# Editing a nanobody against a DUF3509 protein

The target is a DUF3509 domain-containing protein from Deinococcus, or possibly one domain of it. The site spans a helical face, neighbouring strands and their loops.

Target sequence: MDMATFRHQVELADFPAGVEVSAHPEGQGWRLRAQGGSGGLELLLTDGAADMYGDAPAVSAALSQLRRQALAGLPDAHPDGTLERLVFVAD

Starting nanobody (VHH): EVQLAESGGGLVEPGGSLRLSCAASGRTGDINGPGWGRQAPGKQRELVATIPNEKFKIYVDSVKGRFTISRDNAKNTVYLQMNSLKPEDTAVYYCNAFPDRNPYGGEQSWGQGTQVTVSS

Co-folded model of the target and the binder:
């Protein structure tokens, strides 16, 4: 995943104030994270899904879902400090 | 002003399968990002799956590989096929959707829920 593409797509998504959005390499993919308050949400975007649909469309779809959850209220972190995690699936 | 009606819940044994349906009515032309959430007793509602379009499906990690979301646009219906069910899947399952024209300020529409219970 190209970080310039990621940053551009985050900018276009226009997340709510107080929500931090980042991407972290994880295995054969990227862990996208939206955090705010006492909670947050992560979404695993695999390299396979990004290759199948294209980086920009895949990142845009993943960020759109993270943004929708941020607007609806991010889930609280689990008791051990980890965040709820979503997985983008390429069929 | 969209109405969402869930069906297909029930009691099943661990390892069993259920198929949930969510029929949408009312202003269905504005439905965007339909999906499923669930709420177990004493826990907050969590997203289970969403299907932004037929190519992109998103699942919570704990159900990936076991649950499949699908959509029939002609019937305005969203399905959740749940296989290999575990006791921890026990919850009330809610269908949801966002208004198509207001990605920033629209409330999620939720159905009344359907109970899924997985126990031996």
């Amino acid at each position: 995943m190209d970080m310039a593409t990621f940053r551009h797509q985050v900018e276009l998504a226009d997340f709510p104030a107080g929500v931090e959005v980042s991407a972290h390499p994880e295995g054969q993919g990227w862990r996208l994270r939206a955090q705010g308050g006492s909670g947050g949400l992560e979404l695993l975007l695999t390299d396979g899904a990004a290759d199948m649909y294209g980086d920009a469309p895949a990142v845009s779809a993943a960020l759109s879902q993270l943004r929708r959850q941020a607007l609806a209220g991010l889930p609280d972190a689990h008791p051990d400090g980890t965040l709820e995690r979503l997985v983008f699936v390429a069929d | 002003e969209v109405q969402l009606a869930e069906s297909g819940g029930g009691l099943v044994e661990p390892g069993g399968s259920l198929r949930l349906s969510c029929a949408a009515s009312g202003r269905t032309g504005d439905i965007n990002g339909p999906g499923w959430g669930r709420q177990a007793p004493g826990k907050q509602r969590e997203l289970v799956a969403t299907i932004p379009n037929e190519k992109f499906k998103i699942y919570v990690d704990s159900v990936k590989g076991r649950f499949t979301i699908s959509r029939d646009n002609a019937k305005n219906t969203v399905y959740l096929q749940m296989n290999s069910l575990k006791p921890e899947d026990t919850a009330v399952y809610y269908c949801n959707a966002f208004p198509d024209r207001n990605p920033y300020g629209g409330e999620q529409s939720w159905g009344q829920g359907t109970q899924v219970t997985v126990s031996s």

The structures and verdicts here all come from computation, and no affinity has been measured. Numbering is sequential along each chain, with no antibody scheme. Each step edits the template, meaning the best design so far. Edited residues belong to the binder, and the residues they touch belong to the target.

## 1. P99L and G106A

Neither Pro99 nor Gly106, both in CDR3, has a steady target contact. If the binder carries these edits, does predicted binding get stronger?

Yes, and this becomes the template. Leu99 stays unengaged, while Ala106 rests against Leu71. That small hydrophobic contact may help, though the pair is only tested together.

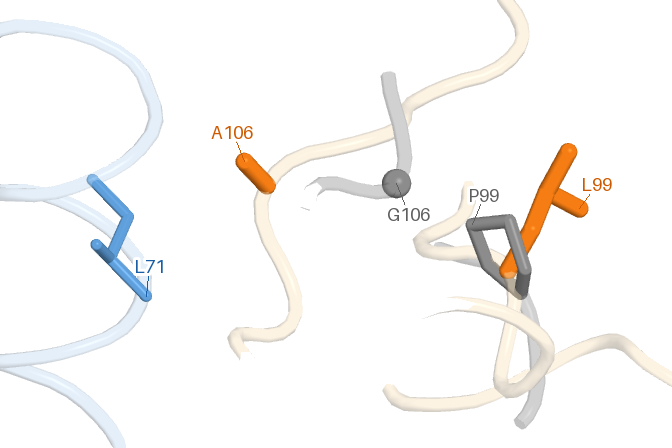
G106A and P99L near target Leu71, with the old binder overlaid on the new pose; old side chains are gray, new ones orange and target residues blue. In every panel, a dashed line is a polar contact in that particular model; the description keeps to bonds found in a majority of the models.

## 2. I58F and Y104N

In CDR2, Ile58 lies against Leu43, Gln65, Leu86 and Phe88. CDR3's Tyr104 has no steady partner in this template. Is the variant a stronger or weaker candidate?

Stronger, by prediction, so both edits stay. Phe58 trades Leu86 for Ala62, and Asn104 grazes Leu71. The ring plausibly fills this largely hydrophobic patch between helix and strands better.

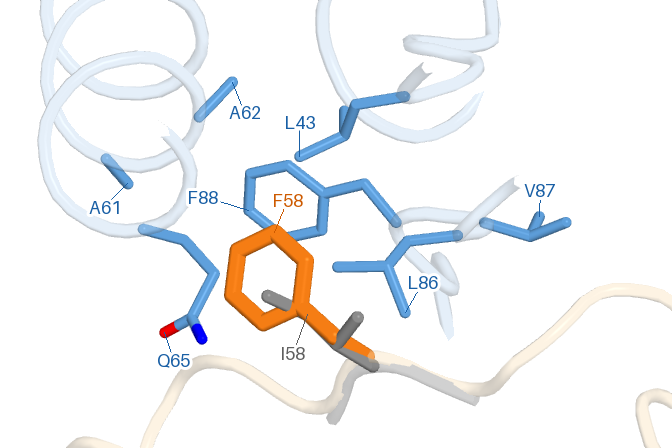
I58F among target Leu43, Ala62, Gln65, Leu86 and Phe88.

## 3. Y59R and Q108R

CDR2's Tyr59 pairs its backbone with Val87 and leans on Val89, while CDR3's Gln108 brushes Ala72. Is the edited binder predicted to be worse than the template?

Yes, it fares worse. Arg59 keeps the pairing and touches both valines, and Arg108 hydrogen-bonds to Gln69. However, the binder's Asp61 and Lys64 lose Val87, which may offset those gains.

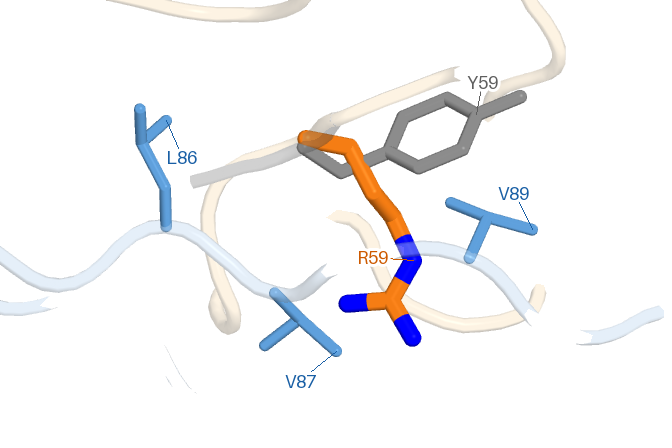
Y59R beside target Leu86, Val87 and Val89.

## 4. G33T and Y59R

Gly33 in CDR1 grazes Arg68, and Tyr59 lies along Val87 and Val89. Would these edits strengthen modelled binding?

No, it weakens sharply. Thr33 hydrogen-bonds to Arg68, and Arg59 keeps tyrosine's contacts. The binder's Gln44 loses a hydrogen bond to target Asp76's backbone, but that hardly explains so large a drop.

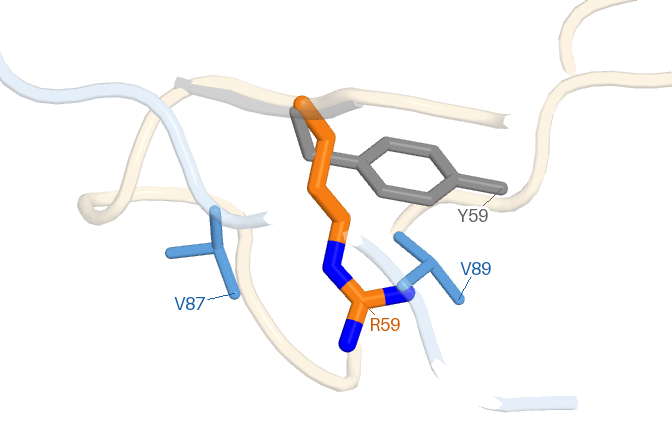
Y59R against target Val87 and Val89.

## 5. G33T and Q108R

Gly33 and Gln108 only skim Arg68 and Ala72, respectively. Does replacing both make a stronger or weaker candidate?

Weaker, the prediction says. Thr33 bonds to Arg68 and Arg108 to Gln69, while the binder's Gln44 again lets go of Asp76. New hydrogen bonds may gain little when the same groups could bond to water.

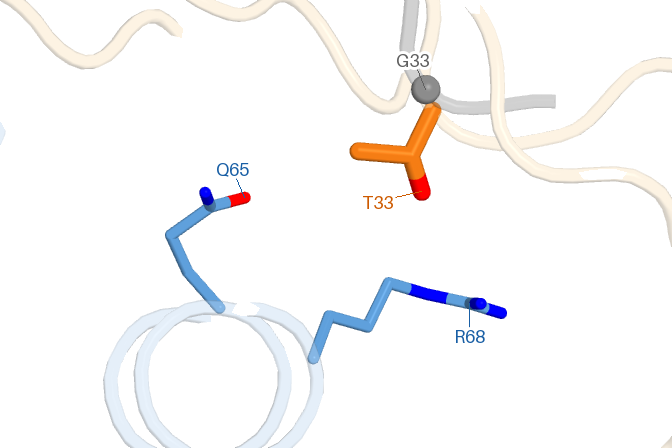
G33T near target Gln65 and Arg68.

## 6. N32E and F56L

CDR1's Asn32 lightly touches Arg68, and CDR2's Phe56 nestles among Tyr53, Ala61 and Phe88. Is computed binding worse after these edits?

Yes, much worse. Glu32 forms a salt bridge with Arg68, and Leu56 keeps all three neighbours. Leucine may fill this aromatic corner less well, although burying glutamate's charge could also cost something.

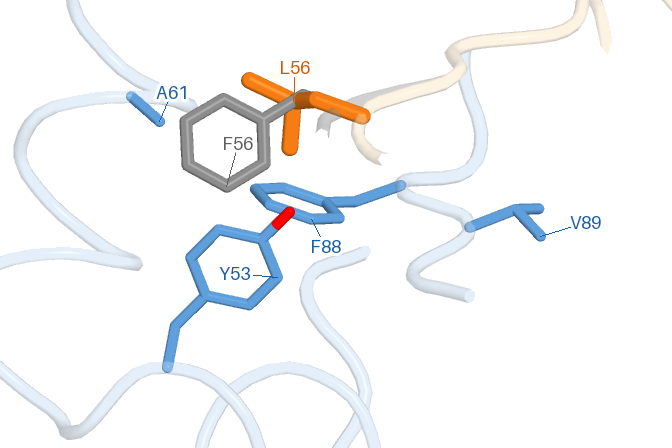
F56L among target Tyr53, Ala61 and Phe88.

## 7. Y59R and D100E

Tyr59 runs alongside Val87 and Val89, while CDR3's Asp100 has no steady partner. Does this pair strengthen predicted binding?

No, it falls a long way. Arg59 preserves the backbone pairing, and Glu100 finds nothing to hold. As in step 3, the binder's Asp61 and Lys64 leave Val87, perhaps loosening the grip on that strand.

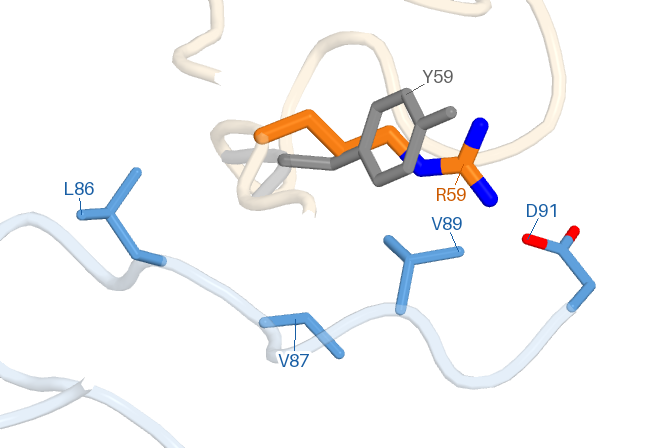
Y59R near target Val87, Val89 and Asp91.

## 8. F56V and Y59V

Phe56 touches Tyr53, Ala61 and Phe88, and Tyr59 meets Val87 and Val89. Do two valines make a stronger or weaker candidate?

Far weaker, as modelled. No reliable pose emerges, so there are no new contacts to read. Shrinking both rings may remove too much packing from CDR2.

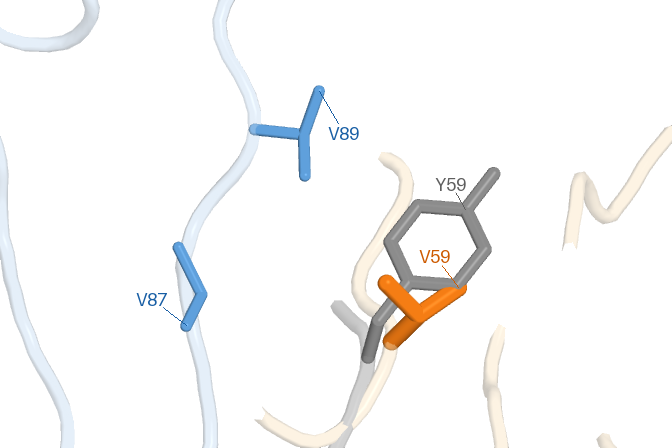
Y59V near target Val87 and Val89, with the variant overlaid on the earlier design's pose.

## 9. P52M and Q108R

Pro52 in CDR2 skims Gln65 and Arg68, and Gln108 skims Ala72. Is this variant expected to bind worse than the template?

No, it does better and takes over as the template. Met52 settles onto Ala61 and Ser64, while Arg108 bonds to Gln69 and covers Ala72. Q108R has appeared in two losing pairs, so methionine's reach along the helix is the likelier help. The binder's Gln44 loses Asp76 here too, so that bond seems dispensable.

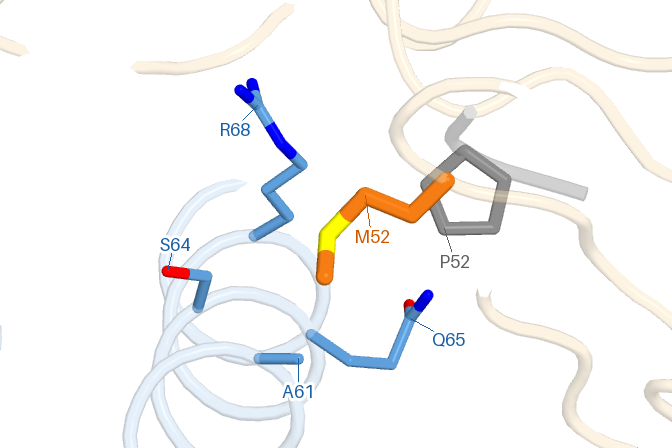
P52M beside target Ala61, Ser64, Gln65 and Arg68.

## 10. G33T and P34M

Neither Gly33 nor Pro34 steadily touches the target in this template. Would editing these CDR1 neighbours strengthen predicted binding?

Yes, and both are carried forward. Thr33 only brushes Gln65 and Arg68, and Met34 has no steady partner. The contacts don't explain the gain, though replacing glycine and proline could reshape the loop.

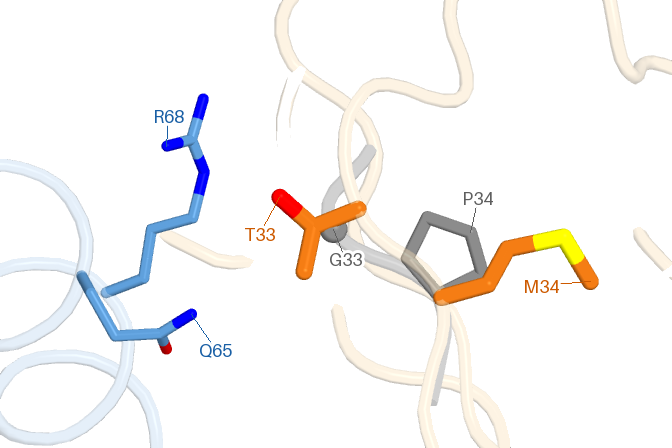
G33T and P34M near target Gln65 and Arg68.

## 11. F58I and F98P

Phe58 sits against Leu43, Gln65, Leu86 and Phe88, while CDR3's Phe98 covers Arg68 and Ala72. Is the variant a stronger or weaker candidate?

Weaker, by prediction. Ile58 keeps the same neighbours, but Pro98 loses hold of the helix, and the binder's Asn32 releases Arg68. Lost helix coverage is a likely cause, possibly alongside the smaller side chain at 58.

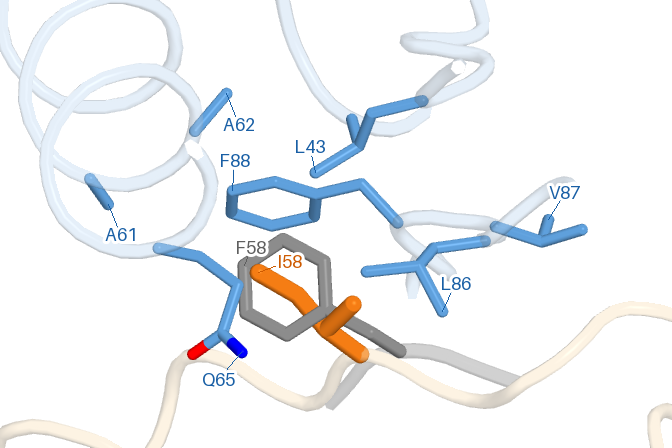
F58I among target Leu43, Gln65, Leu86 and Phe88.

## 12. F58Y and D100S

Phe58 occupies the patch around Leu43 and Phe88, and Asp100 now forms a salt bridge with Arg68. Do these edits leave modelled binding worse?

Yes, by a wide margin. Tyr58 keeps the packing and bonds to Ala61's backbone, but Ser100 makes no steady contact. Losing the charge pair may be responsible, as may pushing a hydroxyl into a hydrophobic patch.

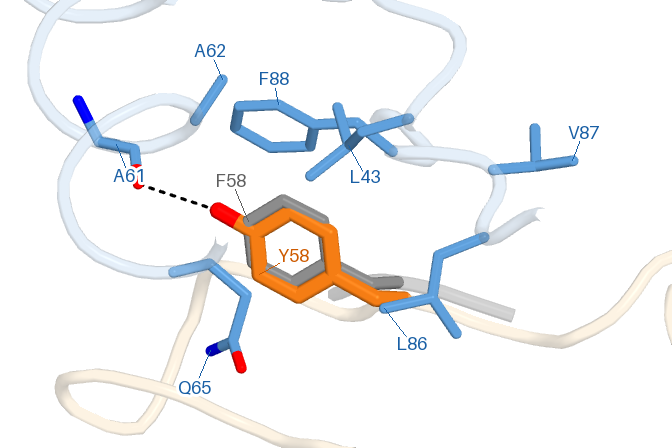
F58Y among target Leu43, Ala61, Gln65, Leu86 and Phe88.

## 13. Y59R and F98I

Tyr59 pairs with Val87 and leans on Val89, while Phe98 rests on Arg68 and Ala72. Does predicted binding strengthen with these replacements?

It does, giving a new template. Ile98 adds Gln69 to its partners, Arg59 lies across both valines, and the binder's Phe58 reaches Val87. An unfavourable approach between binder Glu46 and target Glu84 also disappears. Since Y59R featured in three losses, either isoleucine's fit drives the gain or arginine suits this newer background.

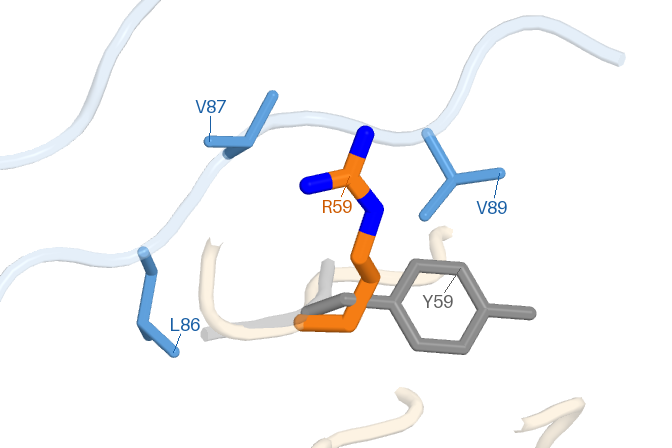
Y59R alongside target Leu86, Val87 and Val89.

## 14. R59K and N104W

Arg59 touches Val87 and Val89, and Asn104 now hydrogen-bonds to Arg67. Do lysine and tryptophan make a stronger or weaker candidate?

Much weaker, in the prediction. Lys59 keeps the backbone pairing but stops packing against Val87. Trp104 merely brushes Asp14, Arg67 and Leu71, suggesting that bulk is a poor substitute for asparagine's bond.

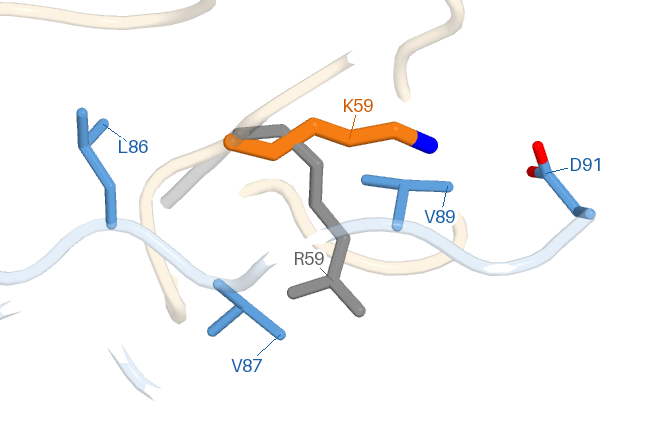
R59K near target Val87, Val89 and Asp91.

## 15. I98P and N104S

Ile98 covers Arg68, Gln69 and Ala72, while Asn104 holds Arg67. Is the edited binder expected to be worse than the template?

Yes, far worse. Pro98 only grazes Arg68, Ser104 has no steady partner, and the binder's Ala106 leaves Leu71. CDR3 seems to lose much of its hold on the helix, echoing step 11.

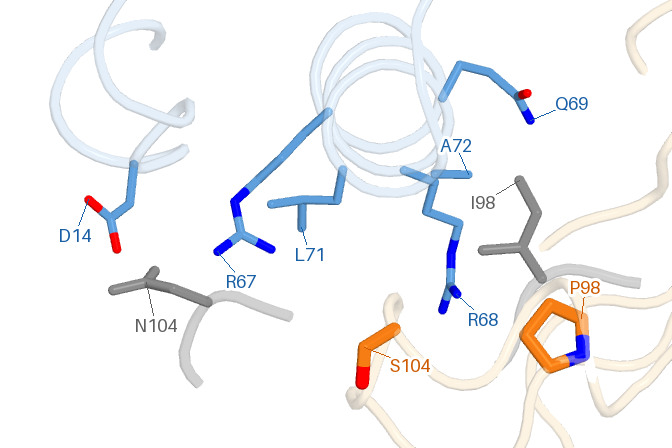
I98P and N104S near target Arg67, Arg68, Gln69, Leu71 and Ala72.

## 16. K57L and R59Y

In CDR2, Lys57 pairs its backbone with Val89 and packs against it, while Arg59 pairs with Val87 and touches both valines. Would these edits strengthen computed binding?

No, it weakens. Both backbone pairings survive, but Leu57 stops packing against Val89 and Tyr59 against Val87. The binder's Asp61 also loses its salt bridge to Arg85. Long, flexible side chains may suit this strand better in this template.

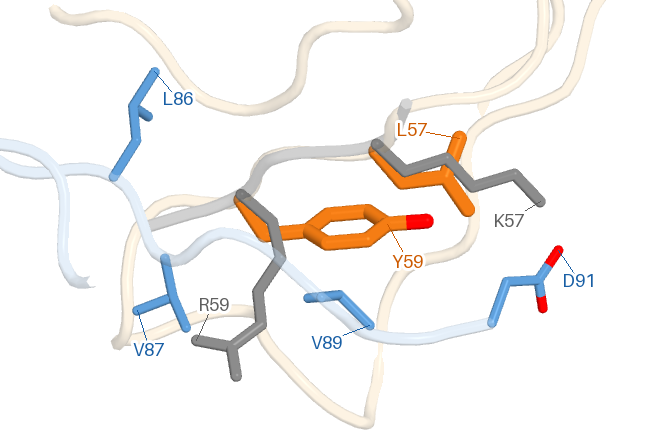
R59Y and K57L beside target Val87, Val89 and Asp91.

## What the target wants

The best design comes from step 13 and carries G33T, P34M, P52M, I58F, Y59R, F98I, P99L, Y104N, G106A and Q108R. It is predicted to bind far better than the starting nanobody, with a confidently modelled interface.

Final sequence: EVQLAESGGGLVEPGGSLRLSCAASGRTGDINTMGWGRQAPGKQRELVATIMNEKFKFRVDSVKGRFTISRDNAKNTVYLQMNSLKPEDTAVYYCNAILDRNPNGAERSWGQGTQVTVSS

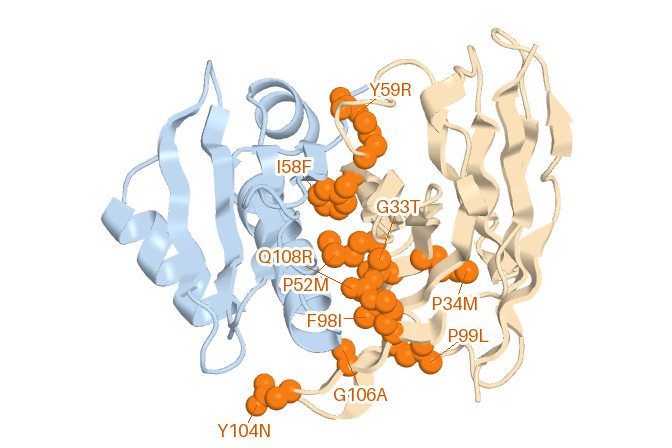
The final complex, with the target pale blue, the binder pale orange and side chains that differ from the start as orange spheres.

The predictions favor a binder that grips both strand and helix. In CDR2, binder positions 57 and 59 pair backbones with target Val89 and Val87, with lysine at 57 and, depending on the background, arginine at 59. Phenylalanines at binder positions 56 and 58 flank target Phe88, and binder Met52 reaches the helix at Ala61 and Ser64.

Farther along the helix, the predictions favor hydrophobic cover from binder Ile98 over target Ala72 and binder Ala106 over target Leu71. Polar partners complete the fit: binder Asn32 and Asp100 for target Arg68, Asn104 for Arg67, and Arg108 for Gln69.

They disfavor designs with smaller side chains at binder position 56, proline at 98, tyrosine at 58, or replacements for Asp100 or Asn104. Every edit came with a partner, so these preferences are inferences, and an extra hydrogen bond or salt bridge is no guarantee of a better prediction.